The target is an iron-binding zinc finger CDGSH type domain-containing protein from Nocardioides.

Target sequence: MSTPRPAGGRGEPAGAPSAEETGHPDVILCPGGPMLLRGDHVVTDEDGRRHRTTRPVSAVCRCGKSAIKPWCDGTHKVLPPQARP

Starting antibody Fv, with heavy (HC) and light (LC) chains each numbered sequentially: VH: EVQLVESGGGLVQPGRSLRLSCAASGFTVSSNNIHWVRQAPGKGLEWVSGIFTSNGATGYADSVKGRFTISRDNAKNSLYLQMNSLRAEDTALYYCAKDIRLGFTTETDEAVWGQGTMVTVSS VL: DIQMTQSPSSVSASVGDRVTITCRATQGVYYELAWYQQKPGKAPKLLIYAADFLESGVPSRFSGSGSGTDFTLTISSLQPEDFATYYCQQSYSVPYTFGGGTKVEIK

Predicted starting complex, target first:
Amino acid sequence: MSTPRPAGGRGEPAGAPSAEETGHPDVILCPGGPMLLRGDHVVTDEDGRRHRTTRPVSAVCRCGKSAIKPWCDGTHKVLPPQARP
Amino acid sequence: EVQLVESGGGLVQPGRSLRLSCAASGFTVSSNNIHWVRQAPGKGLEWVSGIFTSNGATGYADSVKGRFTISRDNAKNSLYLQMNSLRAEDTALYYCAKDIRLGFTTETDEAVWGQGTMVTVSS
Amino acid sequence: DIQMTQSPSSVSASVGDRVTITCRATQGVYYELAWYQQKPGKAPKLLIYAADFLESGVPSRFSGSGSGTDFTLTISSLQPEDFATYYCQQSYSVPYTFGGGTKVEIK
């Protein structure tokens, strides 16, 4: 199995725009909601399972209640405001 | 191919009931947030109701609370909107819509809308 | 409930024009704002999500900006296929709410 690009080393991400090219932030912490990640990532969940992103932007659960962890499923939106991340 | 197909619309008298269906293909309804959005003729979009993946939590617009119930049937991969005590102002094209889902690699994560089913509430 | 106010309600423009549409929320929605395009007789199409991220397959002439309460959709060089009605929508708080729409018409 080949490693993802860029594999373990340094290099410009292929197929993903850099922050300078788009002006978009690399990471957005949505208050009361998810963390948005731009570009290619591998996210390890609480069980040690590895999940690769497939979109230019990915949403990572911060509420702890998503049914599809590590990804956001919108559960934060139905929590009382004081229980949101 | 990711698709949503609405059905069950029609002409009904005020005070009556109607049940809308939304059949999903190419993705799992239980793993996605899915909503009903309506549009009265010549007017803008109005969010009506949503069902969320965890625990099947639901939300409703104030204009439909107590009258409409959203539900899903995971075995049929379908979503429903039970509309009771219909009023003339409920007349609209009703869309079923799937939110985008970010970062997932094994199912489509795109936003998807059906083509709508028309509900006309008239004496 | 969070109300979304779009401005202008309509704009007449020519092919090649830069078009700017604004959306204002009555409460902060942070980055949980989307922009939709709708053509007559068609379902809405997502253009921008999370305030400024372009949906797959959407031309780069579309861009979104803003956070909190004030948001902008920009079409840098209007094309014939861009004549449509545009809606913002907040998804921060249930009930979700749409702006009133902005119709972009041929001048």

Nothing here is measured; every structure and outcome is a prediction.

Our model estimates that the first mutant, HC F104Y + LC Y96F, leaves binding about unchanged. HC Y104 in CDR-H3 rests against target C72, and LC F96 in CDR-L3 against target K77. The starting design has no reliable pose for comparison, and it remains the current lead.

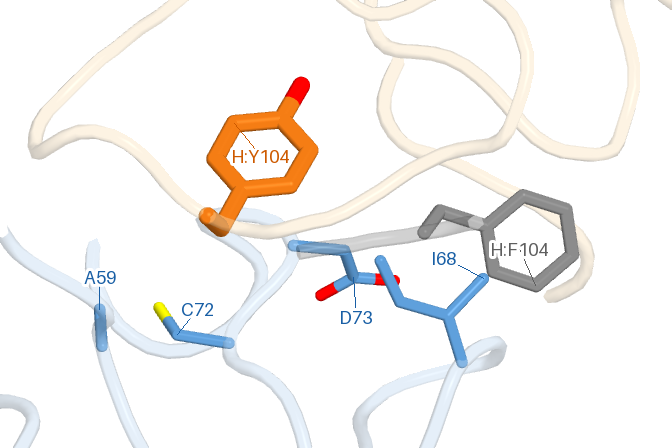
HC F104Y near target I68, C72 and D73, with the old binder overlaid on the new pose, the old side chain gray, the new one orange and the target blue. Only one of the repeated predictions is pictured each time, with dashes for its possible hydrogen bonds; a bond that most other predictions lack is treated as absent in the text.

With HC R101L + LC D52E in place, the target is predicted to be engaged better. HC L101 only grazes the target, while LC E52 in CDR-L2 forms a salt bridge with target R38 and a hydrogen bond with target H24. Glutamate's longer reach may help, though the swaps are not tested separately. This becomes the current lead.

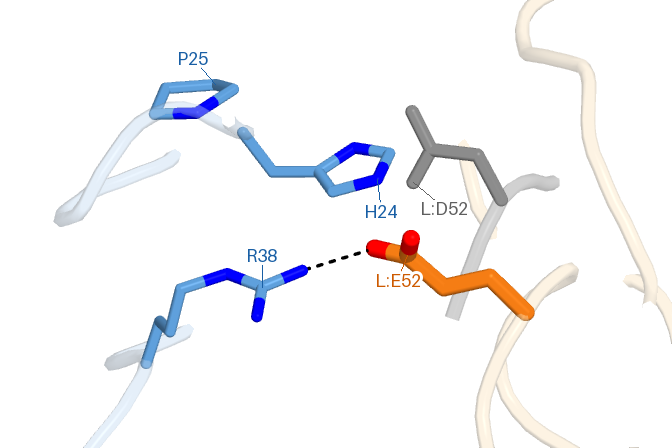
LC D52E near target H24, P25 and R38.

LC F53Y + LC E55D is a probable wash. LC residue 53 keeps target P56 and V57 but lets go of R38, and the shorter LC D55 loses the salt bridge to target R55. LC E52 also loses its bridge. The contacts do not explain why these losses cost so little. Neither swap is kept.

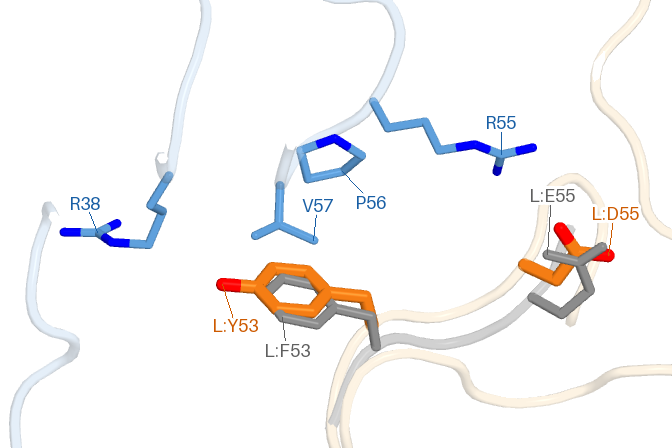
LC F53Y + LC E55D near target R38, R55, P56 and V57.

Engineered into the current lead, HC T58M + LC Y30L is predicted to loosen binding. HC residue 58 only brushes target V78 in either form. In CDR-L1, leucine meets target C30 where tyrosine lay against P31, and neighboring LC Y31 trades target L36 for H24. Aromatic rings stack well on proline, so losing that pairing may be the cost.

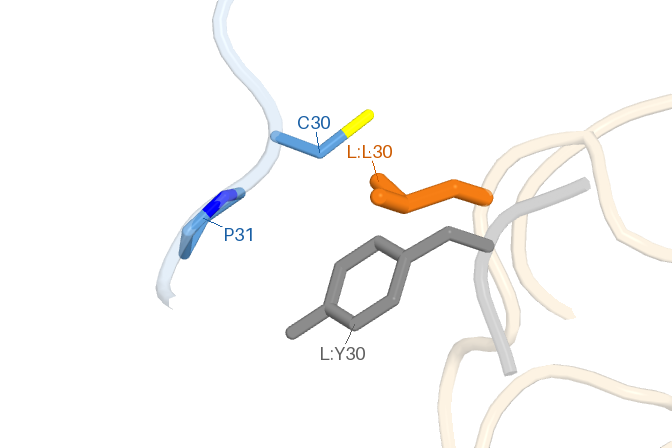
LC Y30L near target C30 and P31.

LC S91D + LC Y92Q likely makes a better binder. In CDR-L3, LC D91 keeps the backbone hydrogen bond to target K77 and adds a salt bridge. LC residue 92 exchanges a bond to the backbone of target P31 for one from its own backbone to target R84. LC E32 and V94 also gain contacts along target H76 to V78, suggesting a closer fit around the lysine. Both swaps join the current lead.

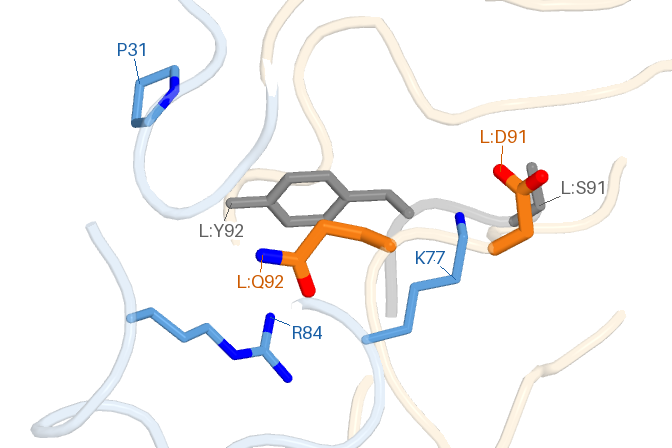
LC S91D + LC Y92Q near target P31, K77 and R84.

The predicted effect of HC G103T + HC F104N is improved engagement. HC T103 lies against target W71, and its backbone bond moves from W71 to R55. Where phenylalanine leaned on target I68, HC N104 hydrogen-bonds to target W71 and the R52 backbone, while its own backbone bonds to target T54. An amide can both donate and accept hydrogen bonds, which seems to suit this polar patch. Both swaps are carried forward.

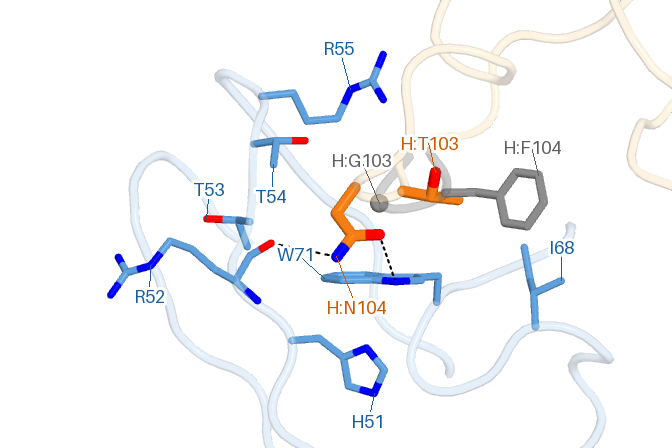
HC G103T + HC F104N near target R52, T54, R55 and W71, with the old binder overlaid on the new pose.

Our model estimates that HC F52M + HC I100W + HC L102Y + LC E32L sharply diminishes binding. HC M52 keeps target V78 but loses K77, and HC W100 finds no lasting partner. HC Y102 gives up leucine's hold on target S58 and A59, including a backbone pairing. LC L32 cannot form glutamate's bonds to target H76 and K77. With so much lost together, no single swap can be blamed.

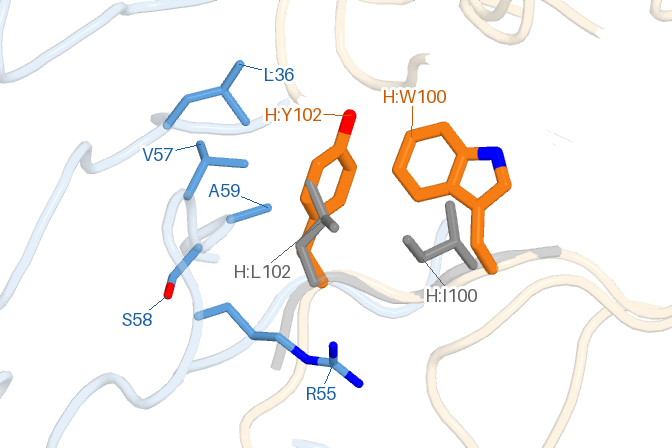
HC I100W + HC L102Y near target R55, V57, S58 and A59.

With HC N104F + LC E52D in place, predicted engagement is worse than for the current lead. Both swaps restore starting residues. HC F104 still touches target T54 but loses all of asparagine's hydrogen bonds, and LC D52 contacts target H24 without bridging to R38. This supports the value of those polar links without separating them.

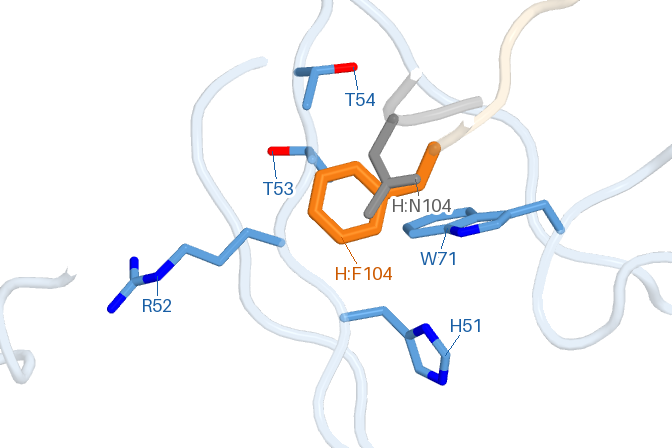
HC N104F near target R52, T54 and W71.

HC S54D + LC F53M is a probable large impairment. In CDR-H2, HC D54 loses serine's hydrogen bond to target T75, perhaps because a carboxylate is a poor substitute for a hydroxyl donor. LC M53 keeps target V57 but exchanges R38 for P56. Tyrosine there also lost R38 without evident harm, so that loss alone is an unlikely explanation.

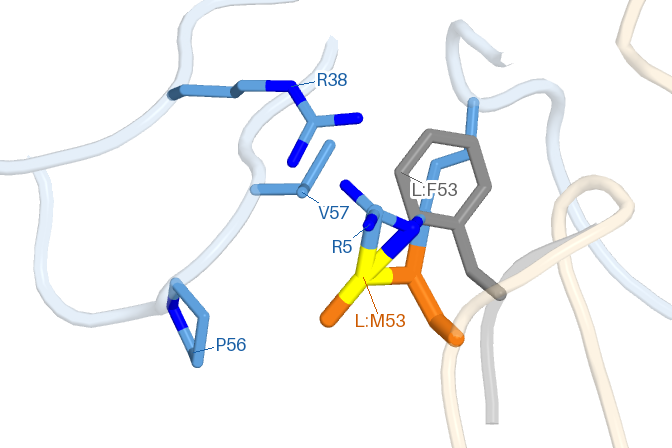
LC F53M near target R38, P56 and V57.

Introducing LC Q92K + LC Y96I into the current lead is expected to weaken binding. LC K92 gains a bond to the target P31 backbone but puts a positive charge beside target R84. LC I96 loses the contact that both tyrosine and phenylalanine make with target K77. Repulsion and the missing ring could each contribute.

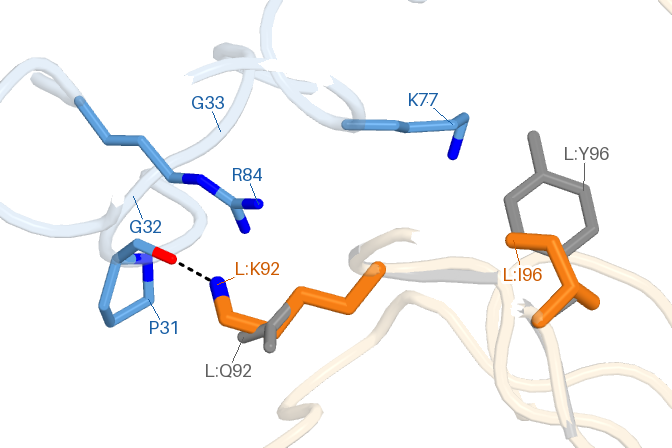
LC Q92K + LC Y96I near target P31, K77 and R84.

HC F52L + HC L102P likely makes a far poorer binder. Like methionine, HC L52 holds target V78 but not K77. HC P102 shifts from target S58 and A59 to V57, losing the backbone pairing, plausibly because proline has no amide hydrogen to donate. Nearby HC N104 loses its bonds to target R52 and T54.

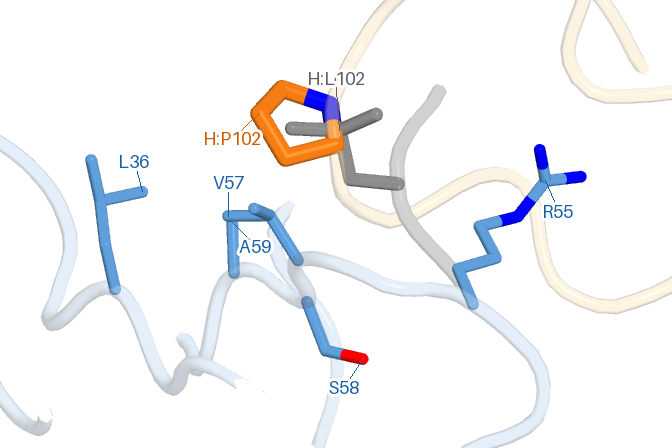
HC L102P near target V57, S58 and A59.

For LC E52R + LC S93D, the computed effect is greatly reduced engagement. LC D93 gains a salt bridge to target R84, which serine hardly reached. LC R52, however, replaces the bridge to target R38 with a meeting of like charges, which may outweigh that gain.

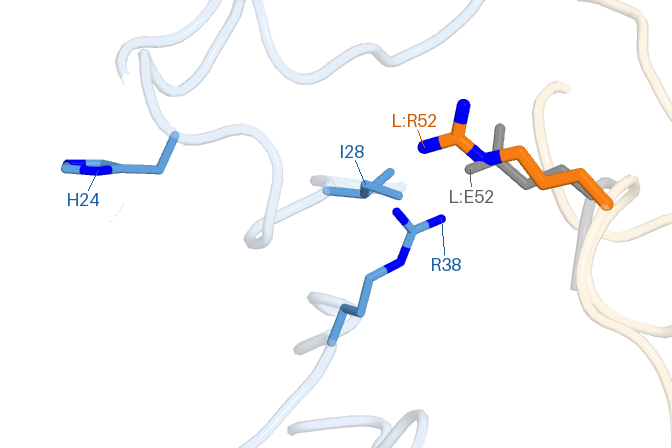
LC E52R near target H24, I28 and R38.

Our model estimates that HC T53R + HC D99E + HC T106P + HC T108F boosts binding. HC R53 lies against target D73 in place of threonine's hydrogen bond, with complementary charge but no salt bridge. Neighboring HC S54 and A57 settle onto target T75 and V78. In CDR-H3, HC E99 and F108 only skim the target, and HC P106 makes no lasting contact, though it might stiffen the loop. The source of the gain is unclear, and all four swaps enter the current lead.

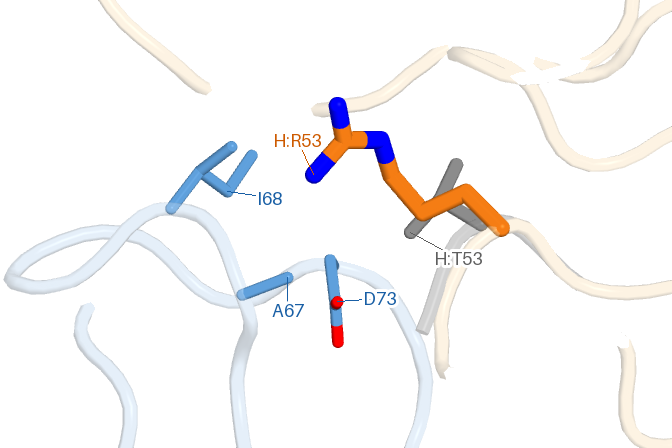
HC T53R near target A67, I68 and D73.

With HC N33I + HC F52S in place, the target is predicted to be held less well. HC I33 in CDR-H1 cannot make asparagine's hydrogen bond to the target D73 backbone, and the small HC S52 loses both target K77 and V78. New salt bridges from HC R53 to target D73 and HC E99 to target K77 apparently do not compensate.

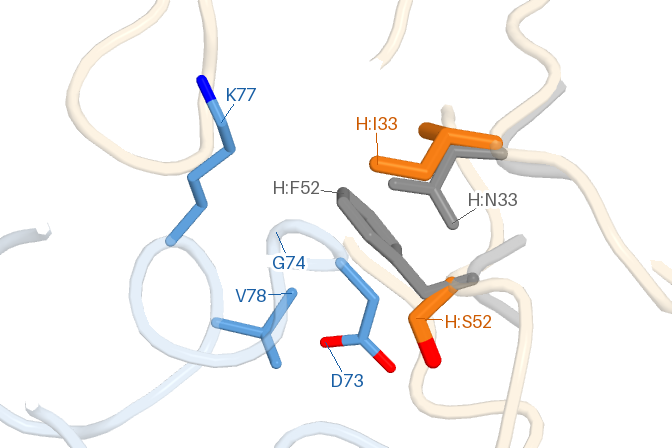
HC N33I + HC F52S near target D73, G74, K77 and V78.

HC T103Y + LC S93Q probably impairs binding severely. HC Y103 keeps target W71 and adds I68, while LC Q93 gains a hydrogen bond to target R84. These added contacts do not explain the result, although tyrosine's bulk might strain the loop.

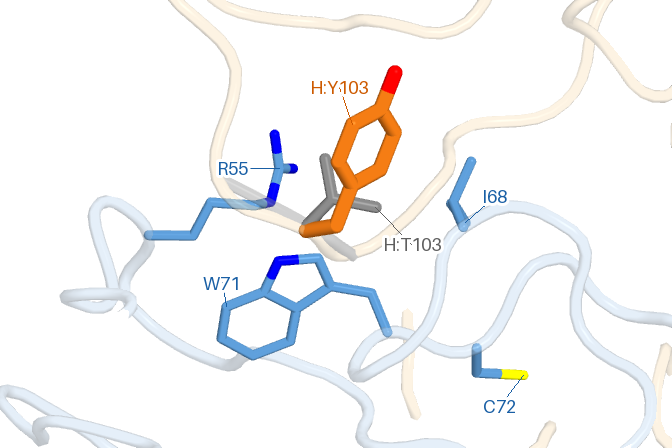
HC T103Y near target R55, I68 and W71.

Built into the current lead, HC F52G + HC L102V is predicted to loosen binding greatly. The shorter HC V102 preserves the contacts with target S58 and A59 but loses R55. HC G52 has no side chain to cover target K77 and V78, and HC S54 and A57 lose their packing too. The missing ring is a plausible cause, though it is never removed alone.

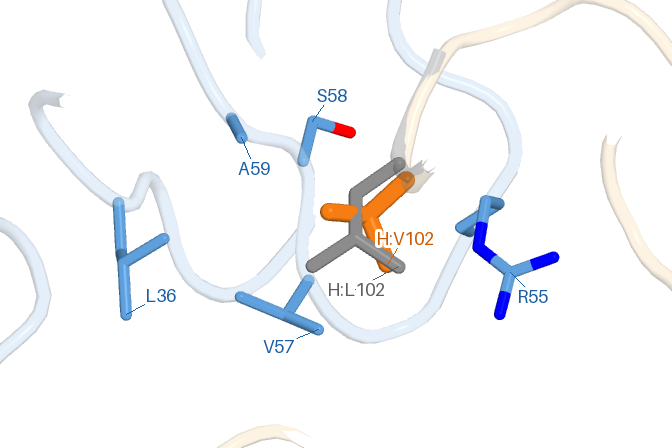
HC L102V near target R55, S58 and A59.

The best design overall ranks far above the start and has a confidently predicted interface. It carries HC T53R + D99E + R101L + G103T + F104N + T106P + T108F and LC D52E + S91D + Y92Q.

Final sequence: VH: EVQLVESGGGLVQPGRSLRLSCAASGFTVSSNNIHWVRQAPGKGLEWVSGIFRSNGATGYADSVKGRFTISRDNAKNSLYLQMNSLRAEDTALYYCAKEILLTNTPEFDEAVWGQGTMVTVSS VL: DIQMTQSPSSVSASVGDRVTITCRATQGVYYELAWYQQKPGKAPKLLIYAAEFLESGVPSRFSGSGSGTDFTLTISSLQPEDFATYYCQQDQSVPYTFGGGTKVEIK

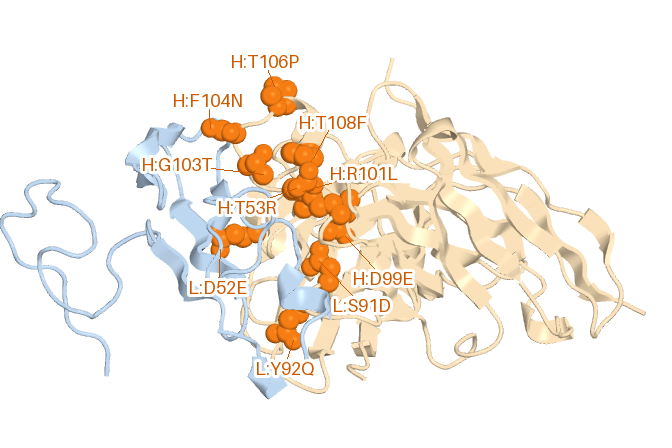
The whole final complex, with the target pale blue, the binder pale orange and side chains that differ from the start as orange spheres.

The predictions favor surrounding target K77 with acids at LC 32 and 91 and aromatic rings at HC 52 and LC 96. They also favor acids facing the target's arginines: glutamate at LC 52 for R38, and aspartate at HC 109 for R55. In CDR-H3, the preferred pattern is leucine at 102 pairing with the target A59 backbone, a compact threonine at 103 against target W71, and asparagine at 104 bonding to target R52 and W71. Small polar side chains at HC 33 and 54 serve target D73 and T75, while the rings of LC Y30, Y31, Y49 and F53 cover target P31, L36 and V57.

Because the swaps all come in groups, these preferences are inferences. The predictions argue against positive charge facing target R38 or R84, removing the ring at HC 52, and proline or bulky aromatics at HC 102 to 104. Extra contacts alone are a poor guide, since both mutants that reach target R84 from LC 93 fare much worse.